Q: The target is an RES domain-containing protein from Alphaproteobacteria: MRYTGLLYRALNPVYARDPMSGEGARRNGGRFNRPGRETLYTALAPDTAIREANQVGDLQPTTLVAYRADIGPLLDGRDSGLLAQYEFKPSMLADKGWRMKALLGEPVPTQELAETMIADGFAGLFVPSFVRGAGPDDVNLVLWQWDGMLELIDDDGRLSKPPQ

The starting design is a 76-residue minibinder: SDDFDFAGRILQMEAEDDDLELKISLEPKRDGVFVMRVRIYNKKKGKEVYQEKEIKTEEDYEEALEELRELLRAMQ

Predicted starting complex, target first:
């Protein structure tokens, strides 16, 4: 499937000067990326993105960034039939033990799922937001590939473009 | 020199499993010096462990993480 529309991120100030980079996720790992894999965690709405950012690292201000997207091929992680093809259940996406497993160097099932989907040629995955206070309409789009498929919305030219 | 790259690190993280709750923070202290604060609550024993580590280099950070892993494994 393909998504055409707006995407949002709330960025640490360090990464706000390079909003096309997935370096934060590459360094730290995330629910859907092993350390070493560049990944963008985006939201379909700005309040969803802000809620995501408020859970971790709130000692620094965050910058809200918007993108125009025309991006695919994507998988819909809200589709239980699709997940079943990957031997995965919707409840496994929400496993709150993933950070402890990652820290201990144990296999993280959501990261393994991501590697399988990437190997199948997918650029990203829709998932529900798992953060405290998220409602049923809070949706994230995890991106593993975005070259030529995202455009930064920079209305006043304050953000530098990343080096090519 | 492997100066510690504070930017882009997780500044505060919470993690849990059936036995433990973990809170980690990483904060600047002064020029080039950072502090990793670790708080581990053992749900079964009702005890808390607290540690601080000064971080000046990437090696200090990786060492502190490995010590944390060893501690967590010993407590599980």
């Amino acid at each position: 499937m393909r998504y055409t529309g707006l995407l949002y991120r709330a960025l640490n100030p360090v990464y706000a000067r390079d909003p096309m980079s997935g370096e934060g996720a590459r360094r730290n790992g995330g629910r859907f990326n092993r350390p070493g894999r560049e990944t963008l965690y985006t939201a379909l709405a700005p309040d969803t993105a802000i809620r995501e950012a408020n859970q971790v690292g709130d000692l620094q201000p965050t910058t809200l960034v918007a993108y125009r997207a025309d991006i695919g091929p994507l998988l819909d992680g809200r589709d239980s039939g699709l997940l079943a093809q990957y031997e995965f259940k919707p409840s496994m996406l929400a496993d709150k033990g993933w950070r402890m497993k990652a820290l201990l160097g144990e296999p993280v099932p959501t990261q393994e799922l991501a590697e399988t989907m990437i190997a199948d040629g997918f650029a990203g995955l829709f998932v529900p937001s798992f953060v405290r206070g998220a409602g049923p309409d809070d949706v994230n789009l995890v991106l593993w590939q975005w070259d030529g498929m995202l455009e930064l919305i920079d209305d006043d030219g304050r953000l530098s473009k990343p080096p090519q | 020199s492997d100066d510690f790259d504070f930017a882009g690190r997780i500044l505060q993280m919470e993690a849990e499993d059936d036995d433990l709750e973990l809170k980690i923070s990483l904060e600047p202290k002064r020029d080039g010096v950072f502090v990793m604060r670790v708080r581990i609550y053992n749900k079964k024993k009702g005890k808390e462990v607290y540690q601080e580590k000064e971080i000046k280099t990437e090696e200090d950070y990786e060492e502190a993480l490995e010590e944390l892993r060893e501690l967590l494994r010993a407590m599980q």

Where do they meet?

A: All structures and binding effects here are computed predictions, not experimental findings. The binder's opening loop lies against target V14, R27, N28 and Q60, with binder D5 forming a salt bridge to R27. Its first strand and its helix meet a largely helical patch comprising target K96, R99, M100, L103 and L104. Each variant is built on the incumbent, the best design so far.

Q: Is complex formation favoured or disfavoured by the binder mutations A7→E/M13→Y/L72→F?

A: Strongly disfavoured, in the prediction. Binder A7 rested on target V14, M13 on target R99, and L72 on target M100 and L104. The variant has no reliable placement, so the added charge and the two bulkier rings all remain suspects.

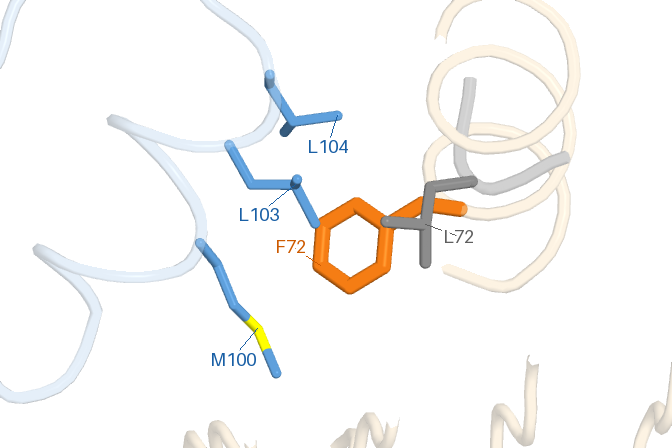
L72→F near target M100, L103 and L104, with the old side chain gray, the new one orange and target residues blue. Dashes in these pictures mark polar contacts in a single prediction; some don't hold up in repeat predictions, and the text doesn't count them.

Q: After A7→W/L11→Q/R69→I, does binding go down?

A: Yes, predicted binding falls. The binder shifts: W7 only grazes target Y15, I69 loses arginine's hydrogen bond to the target L103 backbone, and binder D5 loses its salt bridge. Q11 still meets target Q60 and Q12 gains target V56, apparently too little to replace those polar links.

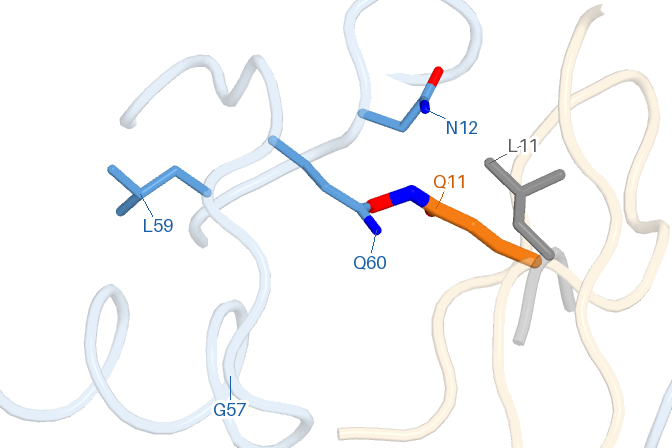
L11→Q near target N12, G57, L59 and Q60.

Q: Briefly: A7→R/G8→A/Q51→R and binding?

A: Little predicted effect, so the incumbent stays. R7 keeps the contact with target V14, and position 51 remains off the interface. The backbone at binder positions 7 and 8 now hydrogen-bonds to target Y15 instead of R27 and N28, perhaps an even trade.

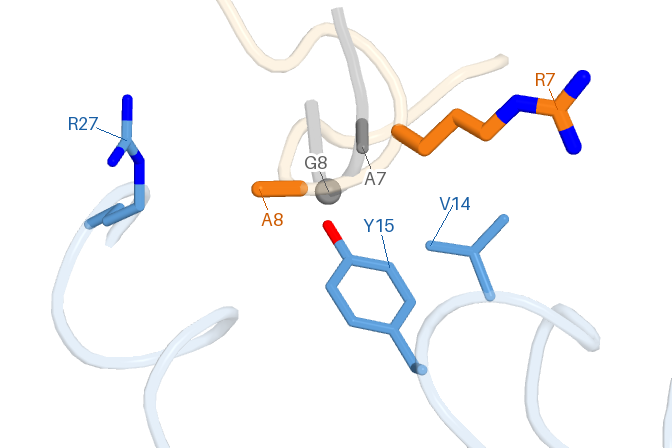
A7→R/G8→A near target V14, Y15 and R27.

Q: What is the expected outcome of E16→R/L68→K/R69→L?

A: Probably much weaker binding, and no dependable complex emerges. Binder E16 lay against target K96, where arginine could be repelled. Leucine at 69 has no side-chain donor for the target L103 backbone, while L68 had no stable target contact to lose.

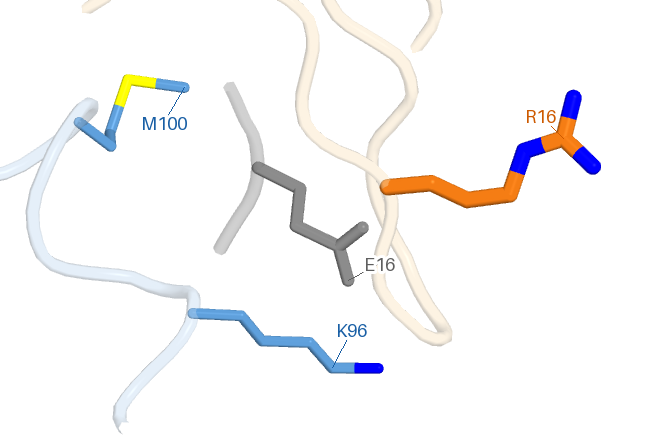
E16→R near target K96 and M100, with the variant overlaid on the incumbent's pose.

Q: Does L11→R/Q12→M/A15→P favour or disfavour the complex?

A: It is predicted to disfavour it heavily, leaving no credible arrangement. Binder L11 touched target Q60, Q12 skimmed target V56 to D58, and A15 sat against target R99 and M100. Proline lacks a backbone NH and may distort the strand, though its effect is not isolated.

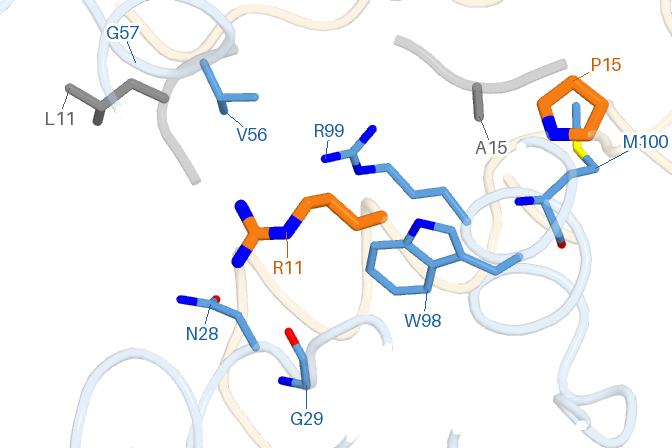
L11→R/A15→P overlaid on the incumbent's pose, near target N28, V56, R99 and M100.

Q: Does binding drop with D17→L/L68→W?

A: Yes, modelled binding drops steeply, and the binder's position becomes uncertain. Binder D17 lay against target M100, and L68 made no lasting target contact. Leucine would seem a natural partner for methionine, so the contacts do not explain this result.

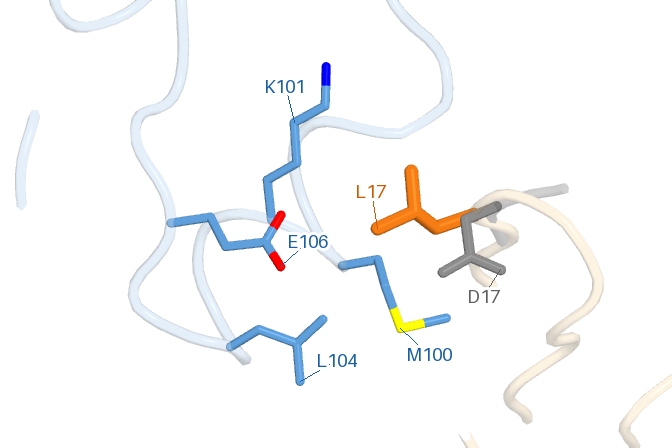
D17→L near target M100, K101, L104 and E106.

Q: In short, what does A7→F/A15→I/L72→V do?

A: It impairs predicted binding. I15 retains target R99 and M100, but the shorter V72 keeps only target L104, losing M100. The binder shifts, F7 finds no stable partner, and I10 comes off target N28, suggesting a looser fit at both patches.

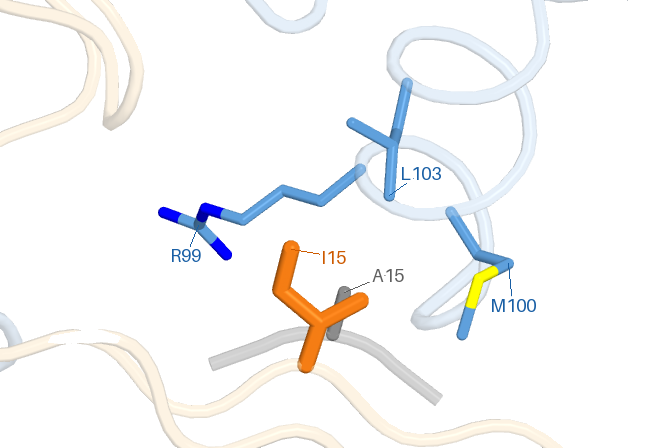
A15→I near target R99, M100 and L103.

Q: What should I expect from R9→L/I10→T/Q76→V?

A: Diminished binding is expected. L9 rests on target R27 and removes a pairing of like charges, yet binder D5 loses its salt bridge there. The smaller T10 only brushes target N28, and V76 gives up faint contacts with target M100 and L104. These losses may outweigh the relief from repulsion.

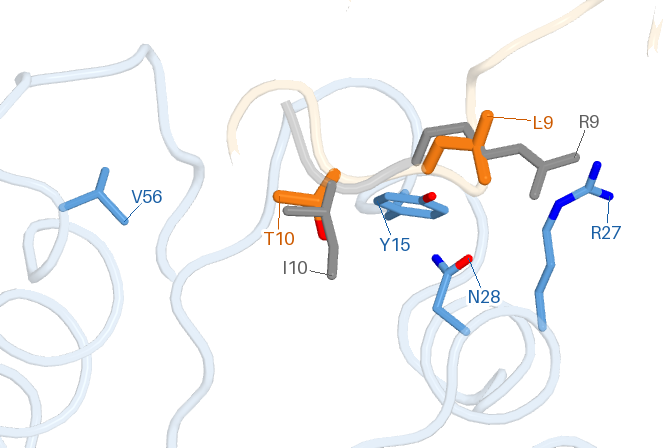
R9→L/I10→T near target Y15, R27, N28 and V56.

Q: Is the complex favoured or disfavoured by A7→I/D17→Y/E27→L?

A: Greatly disfavoured, by prediction, with no trustworthy pose. Binder A7 met target V14 and R27, D17 met target M100, and E27 was outside the interface. A larger, less polar residue at 17 again accompanies a steep loss, but the other mutations could contribute.

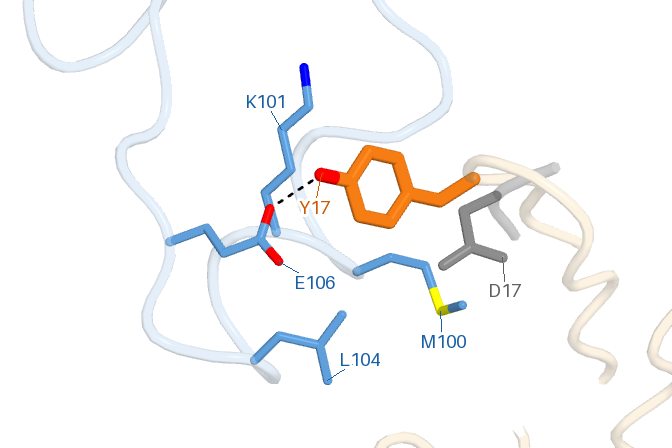
D17→Y near target M100, K101, L104 and E106.

Q: Does A15→V/D17→F/R69→L lower binding?

A: Yes, predicted binding falls sharply, and the binder cannot be placed with confidence. All three original residues touched the target helix bearing R99, M100 and L103. Its hydrophobic side chains apparently do not make a greasier binder a better match, and leucine also removes the side-chain donor at 69.

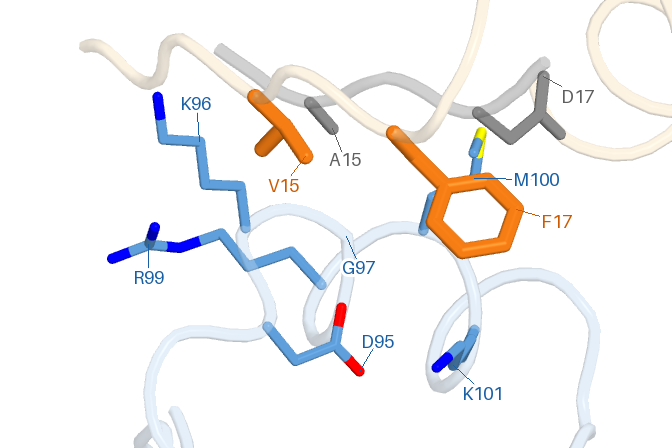
A15→V/D17→F near target K96, R99, M100 and K101.

Q: Briefly: G8→Y/E59→K and binding?

A: It improves predicted binding, and this variant becomes the incumbent. Binder G8 offered just a backbone hydrogen bond to target N28. Y8 keeps it, adds one to target Y15, and lies against target Y15, E23 and G24. Glycine leaves a helix surface exposed, which can suit a flat ring. Position 59 has no persistent target contact before or after, so tyrosine is the likelier contributor, though the two are not separated.

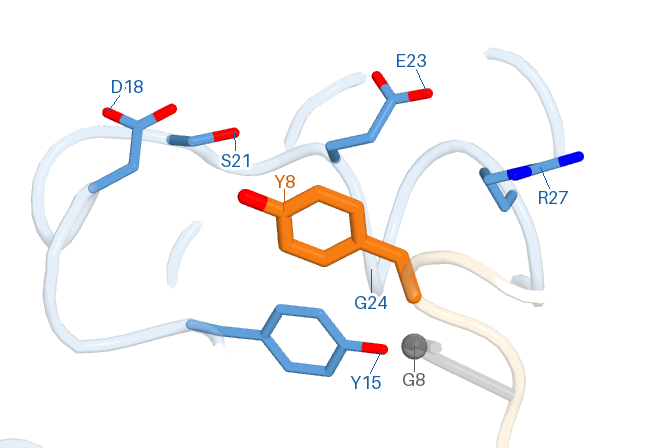
G8→Y near target Y15, E23, G24 and R27.

Q: What is the expected outcome of E16→A/I24→Y/E58→D?

A: Probably improved binding, and all three carry forward. Binder E16 leaned on target K96, whereas A16 lightly touches target K96, G97 and M100. Y24 loses a faint contact with target L103, and 58 stays off the interface. Elsewhere, binder L72 gains target L103 while L22 leaves target M100. A small residue at 16 may let the surfaces resettle, but the contacts give no clear explanation.

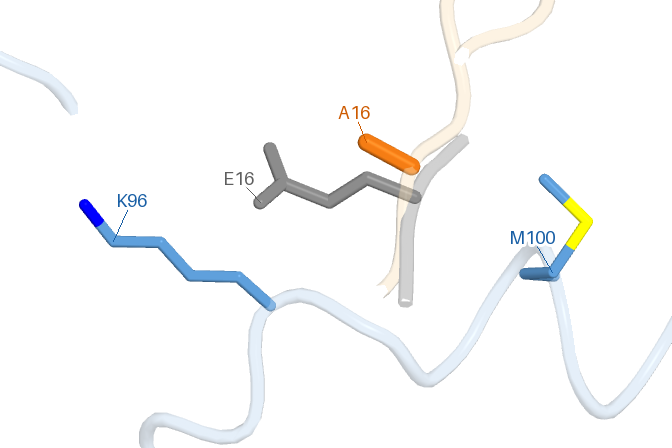
E16→A near target K96 and M100.

Q: Is complex formation helped or hindered by Y8→K/I10→L/E14→K?

A: Severely hindered, in the model, with no convincing bound arrangement. The mutations remove the ring lying on target E23 and G24, reshape the side chain against target N28, and put a positive charge where binder E14 grazed target R99. Any of these could matter.

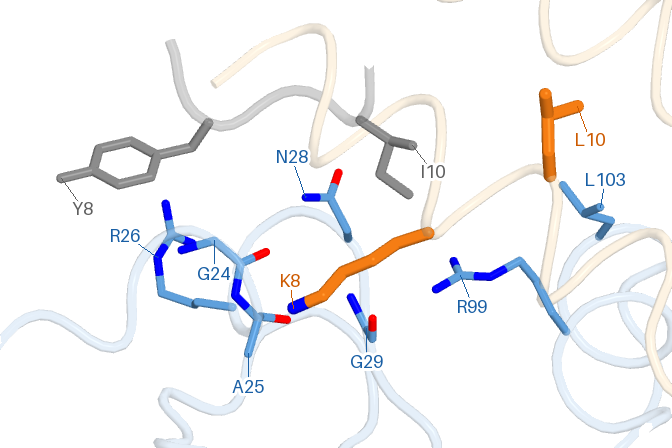
Y8→K/I10→L overlaid on the incumbent's pose, near target G24, N28, R99 and L103.

Q: After D17→N/D58→E/R73→K, does binding go down?

A: No, it is predicted to rise, making this the incumbent. N17 stays against target M100 with aspartate's size but no charge, which may suit a nonpolar neighbour. K73 gives up a hydrogen bond to the target L104 backbone and merely brushes that residue, while 58 returns to glutamate, still off the interface. Binder I10 also gains a backbone hydrogen bond to target N28, so no single mutation can take the credit.

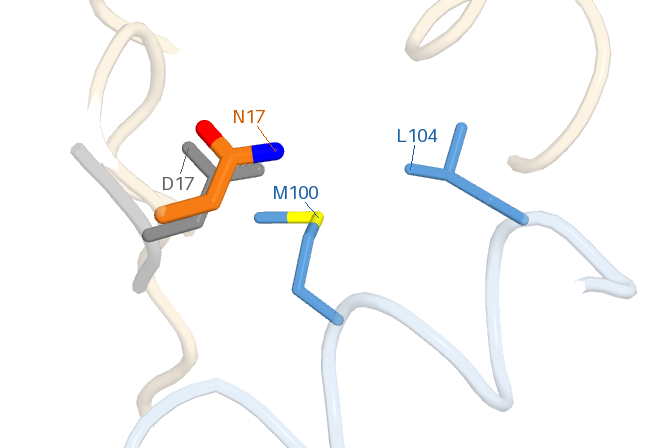
D17→N near target M100 and L104.

Q: In brief, how does Y8→G/M13→F affect binding?

A: It weakens modelled binding. F13 meets target R99 and L103 as methionine did. G8 retains its backbone bonds to target Y15 and N28, but the ring's contacts with target Y15, E23 and G24 vanish, as does binder I10's hydrogen bond. This suggests that the tyrosine side chain itself matters, though F13 may share the blame.

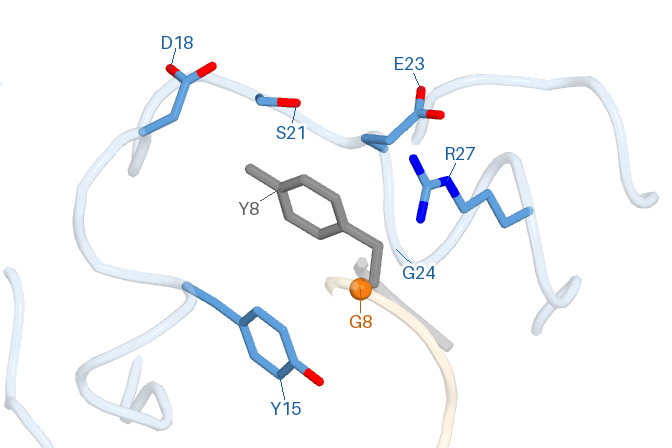
Y8→G near target Y15, E23, G24 and R27.

Q: What is expected of L11→Q/A16→F/L68→F?

A: Probably far weaker binding. F16 presses on target K96, F68 on target L103, and Q11 skims target N12. More packing appears elsewhere, but hydrogen bonds disappear from binder A7 to target R27, I10 to target N28, and R69 to target L103. The added bulk may pull those bonds out of alignment.

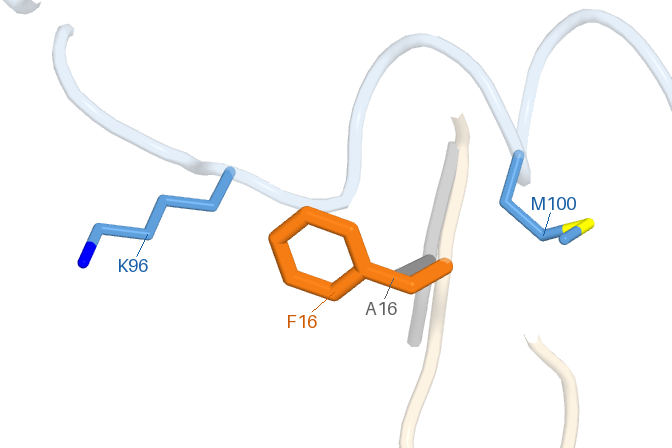
A16→F near target K96 and M100.

Q: Does Q12→V/E14→I/K73→Q favour or disfavour the complex?

A: The prediction strongly disfavours it, and the binder adopts a different pose. V12 settles against target Q55 and V56, replacing glutamine's light contacts with target V56, D58 and Q60. I14 and Q73 lose their slight contacts with target V56 and L104, respectively. A more hydrophobic strand may encourage another, poorer fit.

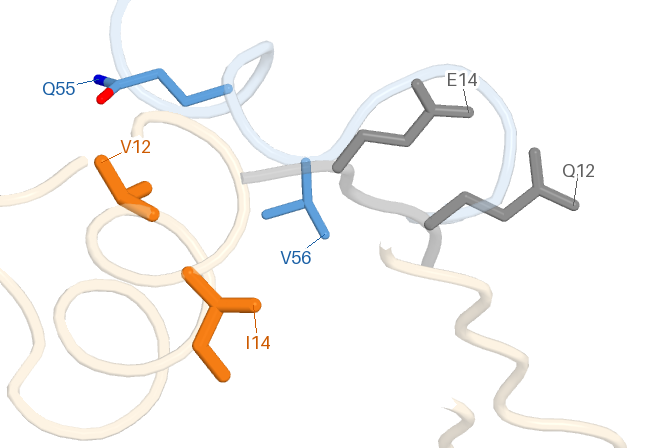
Q12→V/E14→I near target Q55 and V56, with the old binder overlaid on the new pose.

Q: Which design comes out best overall?

A: The one carrying G8→Y/E16→A/D17→N/I24→Y/E59→K/R73→K. It is predicted to bind far better than the start, with a confidently modelled interface: SDDFDFAYRILQMEAANDDLELKYSLEPKRDGVFVMRVRIYNKKKGKEVYQEKEIKTEKDYEEALEELRELLKAMQ

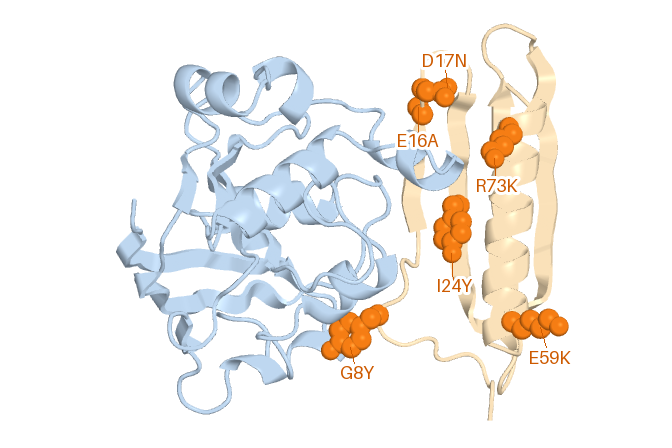
The whole final complex, with the target pale blue, the binder pale orange and side chains that differ from the start as orange spheres.

Q: What does this target want from a binder?

A: The predictions favour holding two patches at once. At the first, binder Y8 lays an aromatic ring on target Y15, E23 and G24, acidic D5 pairs with target R27, and I10 rests on target N28. Backbone hydrogen bonds from binder positions 7, 8 and 10 secure the loop.

At the second, target R99, M100, L103 and L104 are covered by the binder's hydrophobic M13 and L72, small A15 and neutral, polar N17, with little bulk at 16. Binder R69 supplies a long hydrogen-bond donor for the target L103 backbone.

The predictions disfavour large hydrophobic residues at binder positions 7 and 17, replacing alanine at 15 or 16 with something bigger, aliphatic residues at 69, and the changes tried at 10 to 14, 68 and 72. These mutations came in groups, so each preference is an inference. Overall, added packing fares best when the hydrogen bonds and salt bridge at the first patch, and R69's bond at the second, survive it.